**Review of a computed minibinder against a bacterial NIPSNAP protein**

The target is a NIPSNAP protein from Bacteroidota, possibly one domain of it. The site poses a mixed chemical problem. Its strands present greasy residues (I11, F57, I97, I99, I101) alongside polar ones (T13, H15, S55, N95). A loop running from S49 to D52 adds hydroxyls and an acid, and a helix offers I107, I110 and L111 next to the charged E106. A binder therefore has to bury oil against oil without stranding the polar groups in between.

The binder is a 94-residue helical minibinder, and its third and fourth helices supply most of the residues discussed here. Structures and binding outcomes alike are computed predictions; no measured affinity supports them. Each round is judged against the running best, and a substitution is carried forward only when it replaces that design.

Target sequence: MKNIKKGIIEIRTYHLKENSGKLFHKIINEKSIPMHKRWNICVLAYGNSITDQDSYFLVRHYQNIEEKKISQDSFYGSDEWKLGPRESIISFIENSIDIVIPFNKEIKTILINLNIK

Starting binder sequence: SRREAIKQFLVELIRSVGAGNEEIVRELRKAAKSGDPKDLYMVILQIIIEALQSRPRRREKISEEEQEYIKEIFEMESDELIELIAEALKKMAQ

Computed backbone of the complex, before any changes:
């Protein structure tokens, strides 16, 4: 986990309801991130945009596209998600956009540093 | 050419973000001059994230073509990317 050398990075971005960014971050940090850890999903970075607190990003690492599909189908299809944080999280999201980029060692380092902010 | 298409894509991203965030364009110029790959990748990633979050018409998907351009940008050797960024910034001045 800590020594990621290959794979892909998914960058998911959200536009949130006006003035909800702080509460959304609290929910992600307290409920979603711990669930990602329980499911052994590698989150490289997450947080509000520097220039817009109602914009948000979630950056995850996967071995490849197939693992991403299997992992997300399992995670978001789970009772833990559906009966837990799902409603509280999706209620704030007005839209989302996902991109996938190849893993790059320098990007990993940069993303970890952004998360510390 | 493919390189020209990627360059035009970068121009559009930088313009979109630069309209609302002049500091990030200044950071991009600084990173391009320094030649440090870590600085360059960091600023480019931030520009891409901000551009995607600020799309004026609510498109829920990035196109397959746009995703391929982003992939190619991050696969590029740092020297080539520095040149491409410099060309994009010059093209913006026109």
């Amino acid at each position: 986990m800590k020594n990621i050398k290959k794979g892909i990075i998914e960058i998911r971005t959200y536009h949130l309801k006006e003035n909800s960014g702080k509460l959304f971050h609290k929910i992600i940090n307290e409920k979603s991130i711990p669930m990602h850890k329980r499911w052994n999903i590698c989150v490289l970075a997450y947080g509000n945009s520097i220039t817009d607190q109602d914009s948000y990003f979630l950056v995850r690492h996967y071995q490849n596209i197939e693992e991403k599909k299997i992992s997300q189908d399992s995670f978001y299809g789970s009772d833990e998600w559906k009966l837990g944080p799902r409603e509280s999280i999706i209620s704030f999201i007005e839209n989302s956009i996902d991109i996938v980029i190849p893993f790059n060692k320098e990007i990993k380092t940069i993303l970890i540093n952004l998360n510390i902010k | 050419s493919r390189r020209e298409a990627i360059k035009q894509f970068l121009v559009e991203l930088i313009r979109s973000v630069g309209a609302g965030n002049e500091e990030i364009v200044r950071e991009l110029r600084k990173a391009a001059k320094s030649g440090d790959p870590k600085d360059l990748y960091m600023v480019i990633l931030q520009i891409i994230i901000e551009a995607l979050q600020s799309r004026p018409r609510r498109r829920e998907k990035i196109s397959e073509e746009e995703q391929e351009y982003i992939k190619e940008i991050f696969e590029m050797e740092s020297d080539e990317l520095i040149e491409l960024i410099a060309e994009a910034l010059k093209k913006m001045a026109q």

Round 1. The substitution is Q53M, in helix 3 of the binder. Predicted binding is improved by a large margin, and the M53 design becomes the running best. The starting design has no reliably placed complex, so what Q53 did at the interface cannot be said. In the new model, M53 lies against the target's T13, S49, S55, Y56 and F57, and its backbone hydrogen-bonds to S55. A likely reason is that methionine's flexible, nonpolar side chain suits a surface containing two aromatic rings better than glutamine's polar amide does.

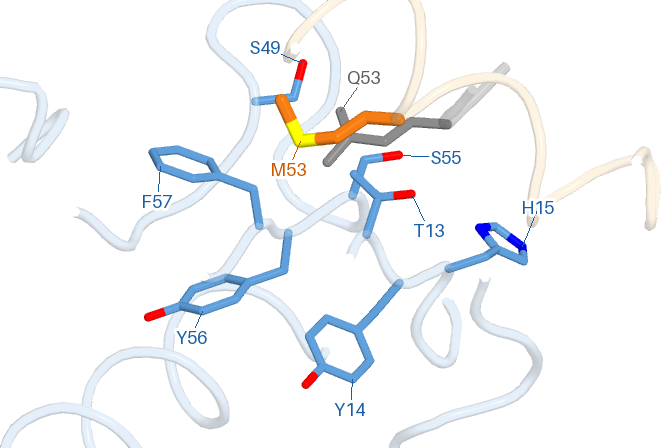
Close-up of Q53M, with the old side chain in gray, the new one in orange and target residues T13, Y14, H15, S49, S55, Y56 and F57 in blue. These views use one predicted model apiece and draw its polar contacts as dashes; the description keeps to bonds found in a majority of the models.

Round 2. The substitution is M42Y, earlier in helix 3. Predicted binding is essentially unchanged, so M42 stays. Methionine rests on I110 and L114 of the target, and tyrosine rests on the same two residues. Both side chains can cover a greasy patch, which may be why the calculation hardly separates them.

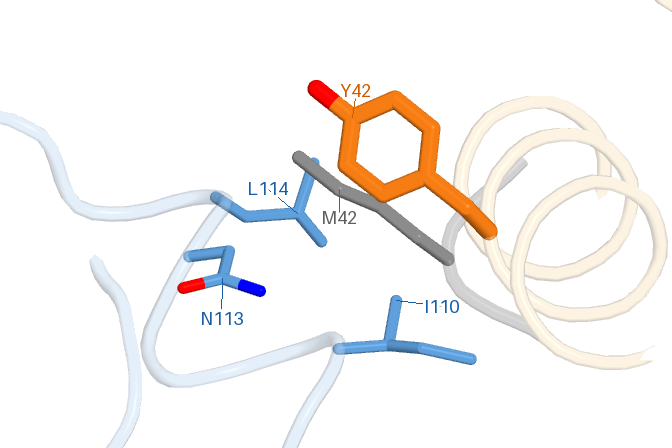
Close-up of M42Y with target residues I110, N113 and L114.

Round 3. The substitution is E50P, in the middle of helix 3. The calculation disfavors it strongly, and the running best stands. E50 contacts the target's S49, hydrogen-bonds to it, and makes a second hydrogen bond to the backbone of I50. With P50 the complex is no longer placed with confidence, so there are no new contacts to compare. Proline is a poor fit inside a helix and cannot replace glutamate's polar bonds; either problem could contribute.

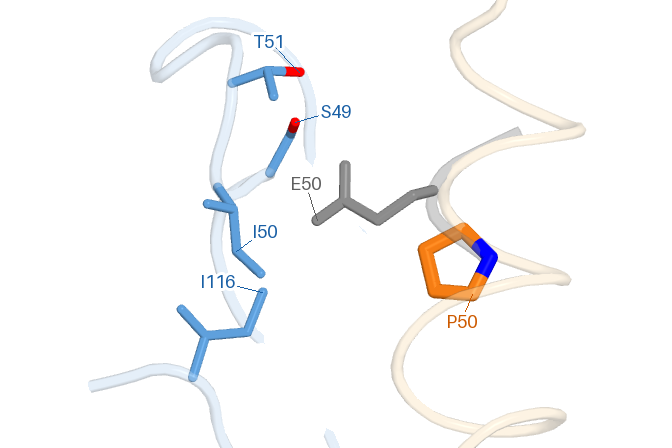
Close-up of E50P, the variant laid onto the earlier design's pose, with target residues S49, I50, T51 and I116.

Round 4. The substitution is E50A, at the same position. It is expected to hurt badly, and E50 is kept. Alanine makes no lasting contact with the target, so the bonds to S49 and to the backbone of I50 both disappear. Elsewhere, the binder's Q67 gains a hydrogen bond to the backbone of V100, which evidently does not compensate. Since alanine is at home in a helix, this result suggests that the lost polar side chain matters in its own right.

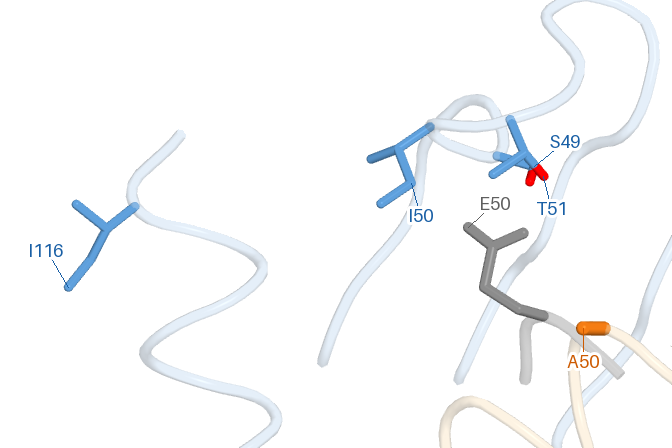
Close-up of E50A with target residues S49, I50, T51 and I116.

Round 5. The substitution is L52R, two residues further along helix 3. Predicted binding is reduced by a large margin, leaving L52 in place. Leucine sits against T13 and I99; arginine still touches T13 but trades I99 for I97. E50 picks up a hydrogen bond to T51, without rescuing the design. The probable cost is a positive charge placed among isoleucines, with no acidic partner among its contacts.

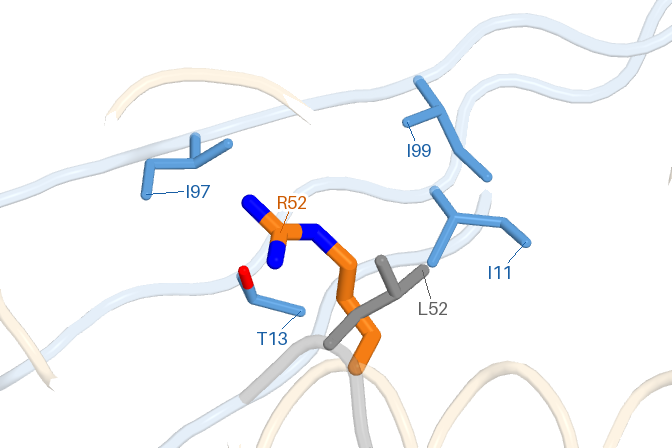
Close-up of L52R with target residues I11, T13, I97 and I99.

Round 6. The substitution is E50R, which reverses the charge at position 50. The calculation disfavors it plainly, though less severely than proline or alanine there, and it is not carried forward. Arginine leaves S49 and I50 and only grazes K117, another positively charged residue. Q67 gains both packing and a hydrogen bond at V100, the latter to its backbone, while the backbone of F74 loses its hydrogen bond to N104. As with alanine, losing glutamate's bonds to the loop is the simplest explanation.

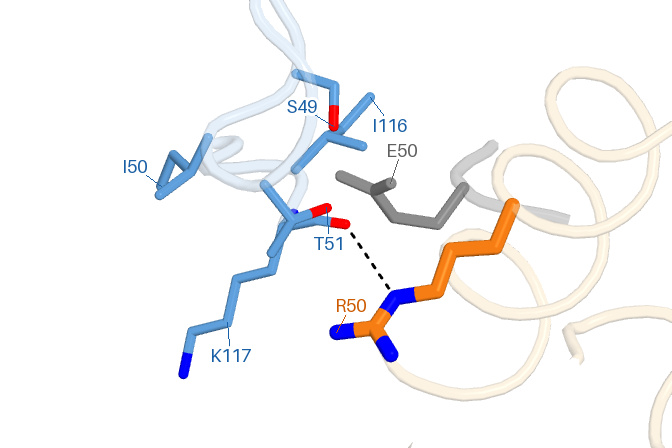
Close-up of E50R with target residues S49, I50, T51, I116 and K117.

Round 7. The substitution is R57T, near the end of helix 3. Predicted binding is reduced, and R57 remains. Arginine lies along the target's H15, whereas threonine makes no steady contact at all. Threonine is much shorter and carries no charge, so it probably cannot reach what arginine reaches.

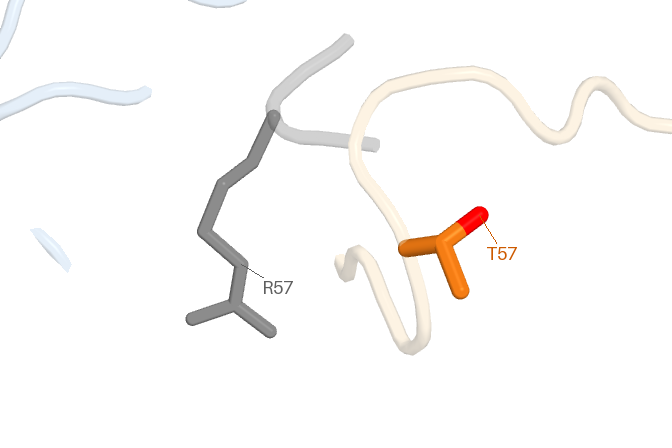
Close-up of R57T, the old binder laid onto the new pose, with no target residue close enough to be drawn.

Round 8. The substitution is K71G, in helix 4. It is expected to make little difference, so the running best is retained. Lysine rests against P102; glycine, which has no side chain, comes only marginally near I101. The P102 contact seems to contribute little by itself.

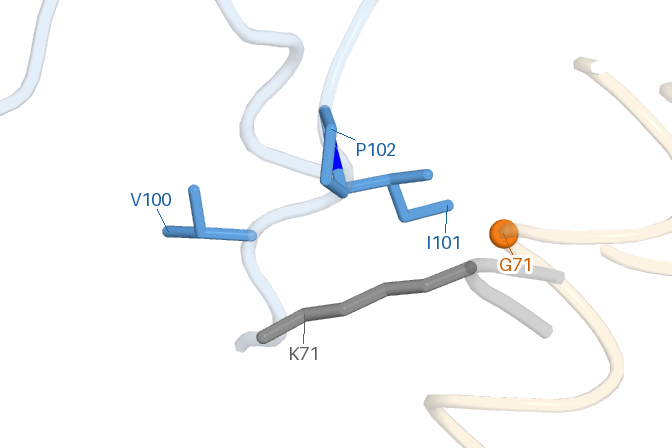
Close-up of K71G with target residues V100, I101 and P102.

Round 9. The substitution is P56K, in helix 3. The calculation disfavors it, and P56 stays for now. Proline just brushes H15, while lysine covers N95, S96 and I97. More contact has not meant better predicted binding. The binder's I62 also loses its packing on I99, which may account for part of the drop, but the contacts do not settle the matter.

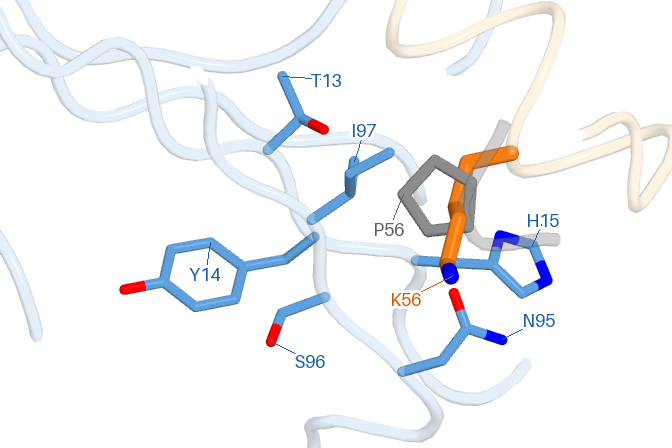
Close-up of P56K with target residues T13, Y14, H15, N95, S96 and I97.

Round 10. The substitution is I49R, in helix 3. Predicted binding falls sharply, and I49 is kept. Isoleucine fills in against I11 and F57; arginine keeps F57 but loses I11. The disturbance spreads: E50 loses its hydrogen bonds to S49 and to the backbone of I50, and M53 comes away from Y56. Q67 gains packing and a backbone-directed hydrogen bond at V100, to no visible benefit. A charged side chain is likely a poor substitute for a greasy one against I11 and F57.

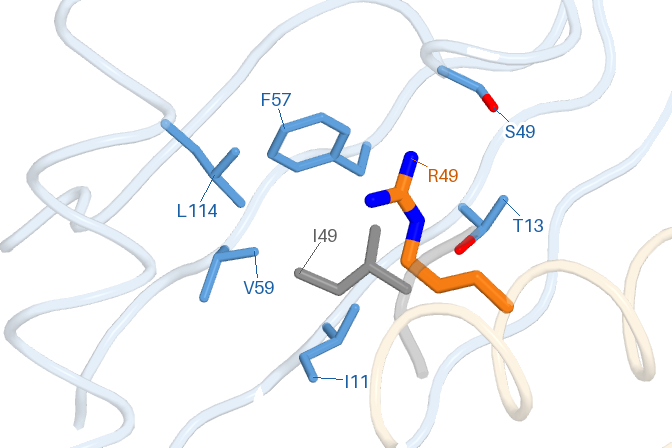
Close-up of I49R with target residues I11, T13, S49, F57, V59 and L114.

Round 11. The substitution is L52N, returning to position 52. Predicted binding is about the same, so L52 holds its place. Asparagine touches T13, I97 and I99, and its side chain hydrogen-bonds to T13 and to the backbone of I97. Q67 also gains a bond to the backbone of V100, but E50 loses its bond to the backbone of I50. New polar bonds may offset the lost greasy surface here, something the charged arginine did not manage.

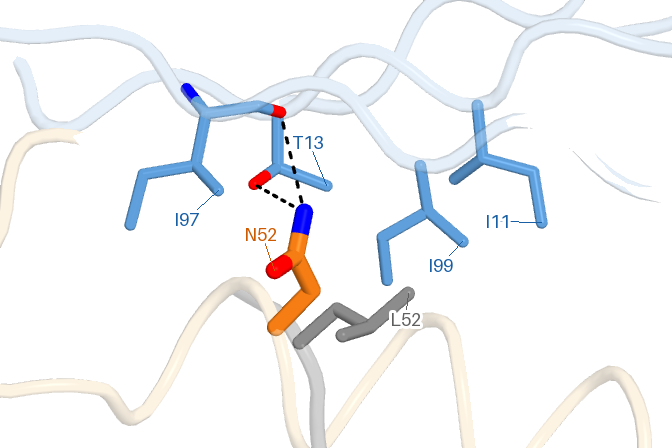
Close-up of L52N with target residues I11, T13, I97 and I99.

Round 12. The substitution is R57Q. It is expected to hurt, and arginine is retained once more. Glutamine only skims H15, where arginine packs against it. Glutamine is longer than threonine and still polar, yet it also falls short, which suggests that arginine's greater length, its charge, or both are useful here.

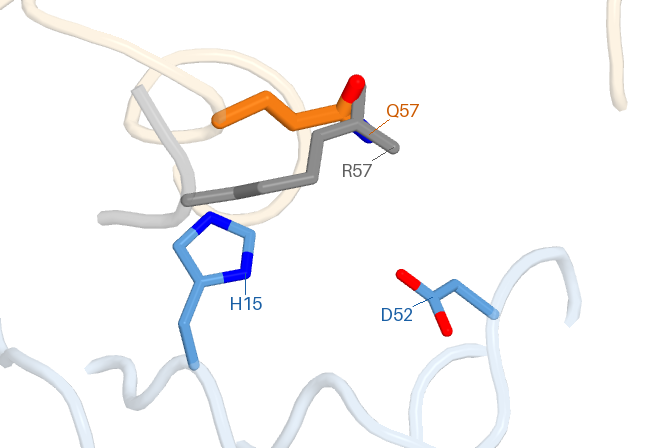
Close-up of R57Q with target residues H15 and D52.

Round 13. The substitution is P56A. The calculation favors it by a large margin, and the design carrying both M53 and A56 becomes the running best. Where proline only brushed H15, alanine settles against I97 and its backbone hydrogen-bonds to N95. The side chain of R59 gains a hydrogen bond to the backbone of E94, while E50 gives up its bond to the backbone of I50. Alanine is small, uncharged and comfortable in a helix, which may let this end of the binder sit well against the strand; lysine, long and charged, did not bring the same benefit.

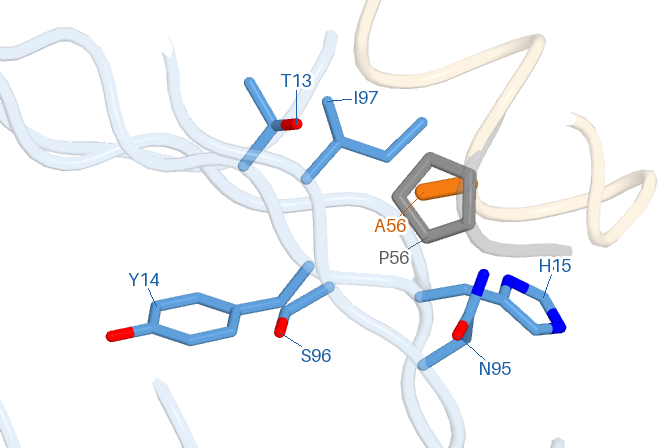
Close-up of P56A with target residues T13, Y14, H15, N95, S96 and I97.

Round 14. The substitution is K38R, at the start of helix 3. Predicted binding is unchanged to any meaningful degree, so K38 stays. Lysine skirts E106, T109 and I110; arginine lies on E106 and I110 and forms a salt bridge with E106. The added ion pair looks attractive, but its gain may be largely cancelled by the cost of stripping water from both charges.

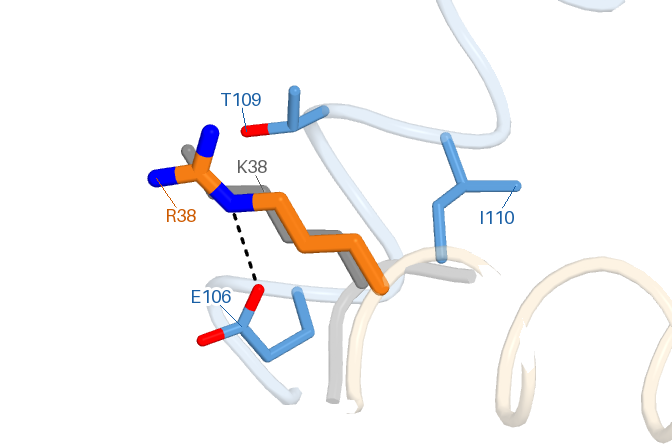
Close-up of K38R with target residues E106, T109 and I110.

Round 15. The substitution is K38M. It too comes out level with the running best, which is kept. Methionine rests on I110. Around it, L45 gains L114, and E50 gains packing on S49 and a hydrogen bond to the backbone of I50, while Y41 loses its contact with E106. These gains and losses do not add up to a clear explanation, though position 38 appears tolerant.

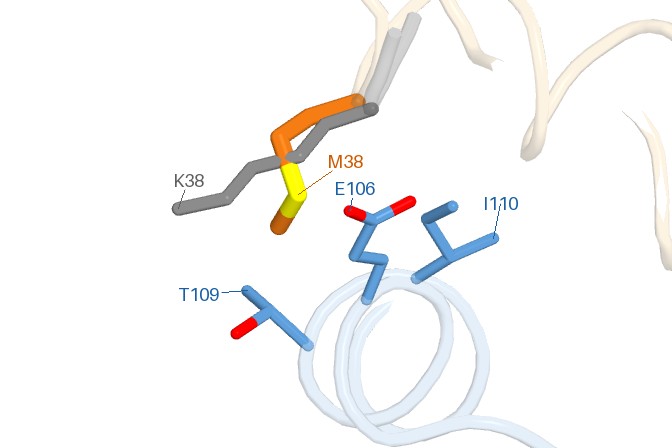
Close-up of K38M with target residues E106, T109 and I110.

Round 16. The substitution is F74I, in helix 4. The calculation sees no real difference, and F74 remains. Phenylalanine covers I101, P102 and I107, and its backbone hydrogen-bonds to N104; isoleucine keeps only I107. Meanwhile E50 gains packing on S49 and I50 and a hydrogen bond to the backbone of I50. Those gains may balance the losses, but that is uncertain.

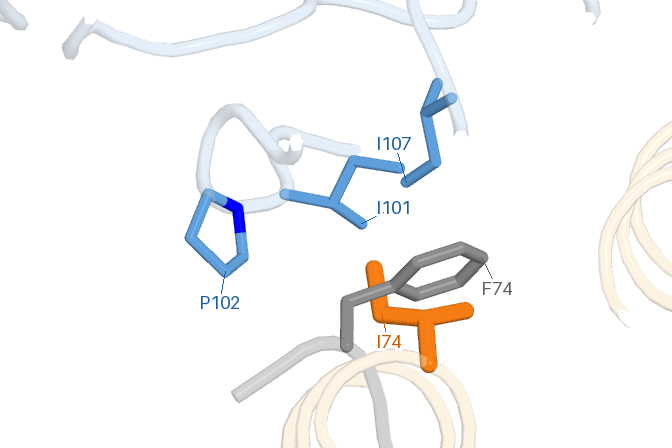
Close-up of F74I with target residues I101, P102 and I107.

Round 17. The substitution is M53Q, which puts glutamine back at position 53 while A56 is present. Predicted binding is reduced by a large margin, and M53 is kept. Methionine spans T13, S49, S55, Y56 and F57; glutamine holds only T13 and S55. I49 also loses I11, and E50 loses its hydrogen bond to S49. The polar amide again appears less suited than methionine to the ground around the two aromatic residues.

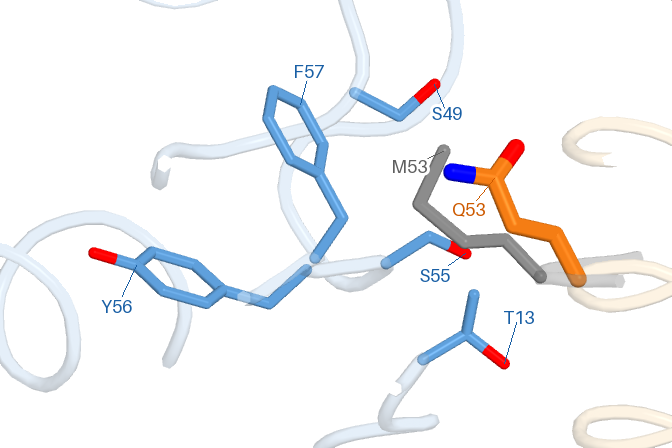
Close-up of M53Q with target residues T13, S49, S55, Y56 and F57.

Round 18. The substitution is R3Y, in helix 1. Predicted binding is unchanged, and R3 stays. Neither arginine nor tyrosine makes steady contact with the target, so a neutral result is unsurprising.

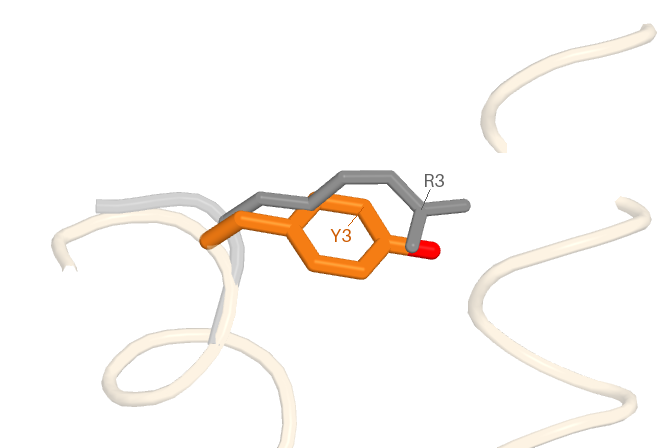
Close-up of R3Y, with no target residue close enough to be drawn.

The best design overall is the starting binder with Q53M and P56A, and its predicted binding is far better than the starting design's.

Final binder sequence: SRREAIKQFLVELIRSVGAGNEEIVRELRKAAKSGDPKDLYMVILQIIIEALMSRARRREKISEEEQEYIKEIFEMESDELIELIAEALKKMAQ

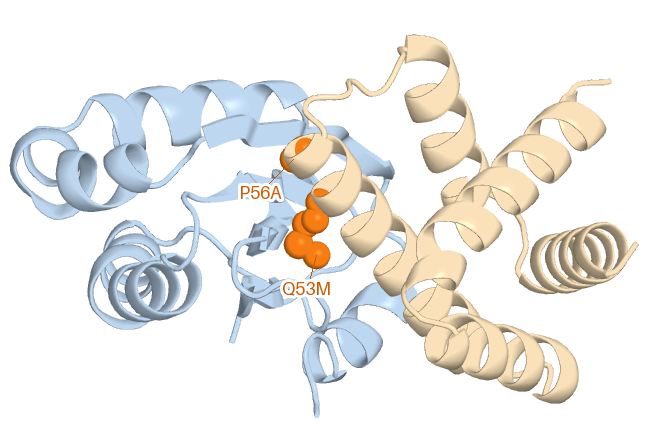
The whole final complex, with the target in pale blue, the binder in pale orange and the side chains that differ from the start as orange spheres.

What this target wants, according to the predictions, is a third helix whose side chains alternate between greasy and polar duties. Position 53 favors methionine over glutamine, in both backgrounds tried, beside Y56 and F57. Position 49 favors isoleucine against I11 and F57, and arginine there is expected to cost a great deal. Position 50 favors glutamate, which reaches the S49–I50 loop; proline, alanine and arginine all lose that link. Position 52 accepts leucine or asparagine but not arginine, so avoiding positive charge is better supported than demanding a greasy residue.

Near the helix end, position 56 favors small alanine over proline or lysine, and position 57 favors arginine over threonine or glutamine. In the final model R57 packs on H15 and also pairs with the acidic D52, which fits a role for its charge. Positions 38, 42, 71 and 74 touch the target yet tolerate the changes tried, so they offer room for other design needs, though only a few side chains have been sampled at each. Above all, the predictions caution against counting contacts: P56K and K38R both add them without any predicted gain.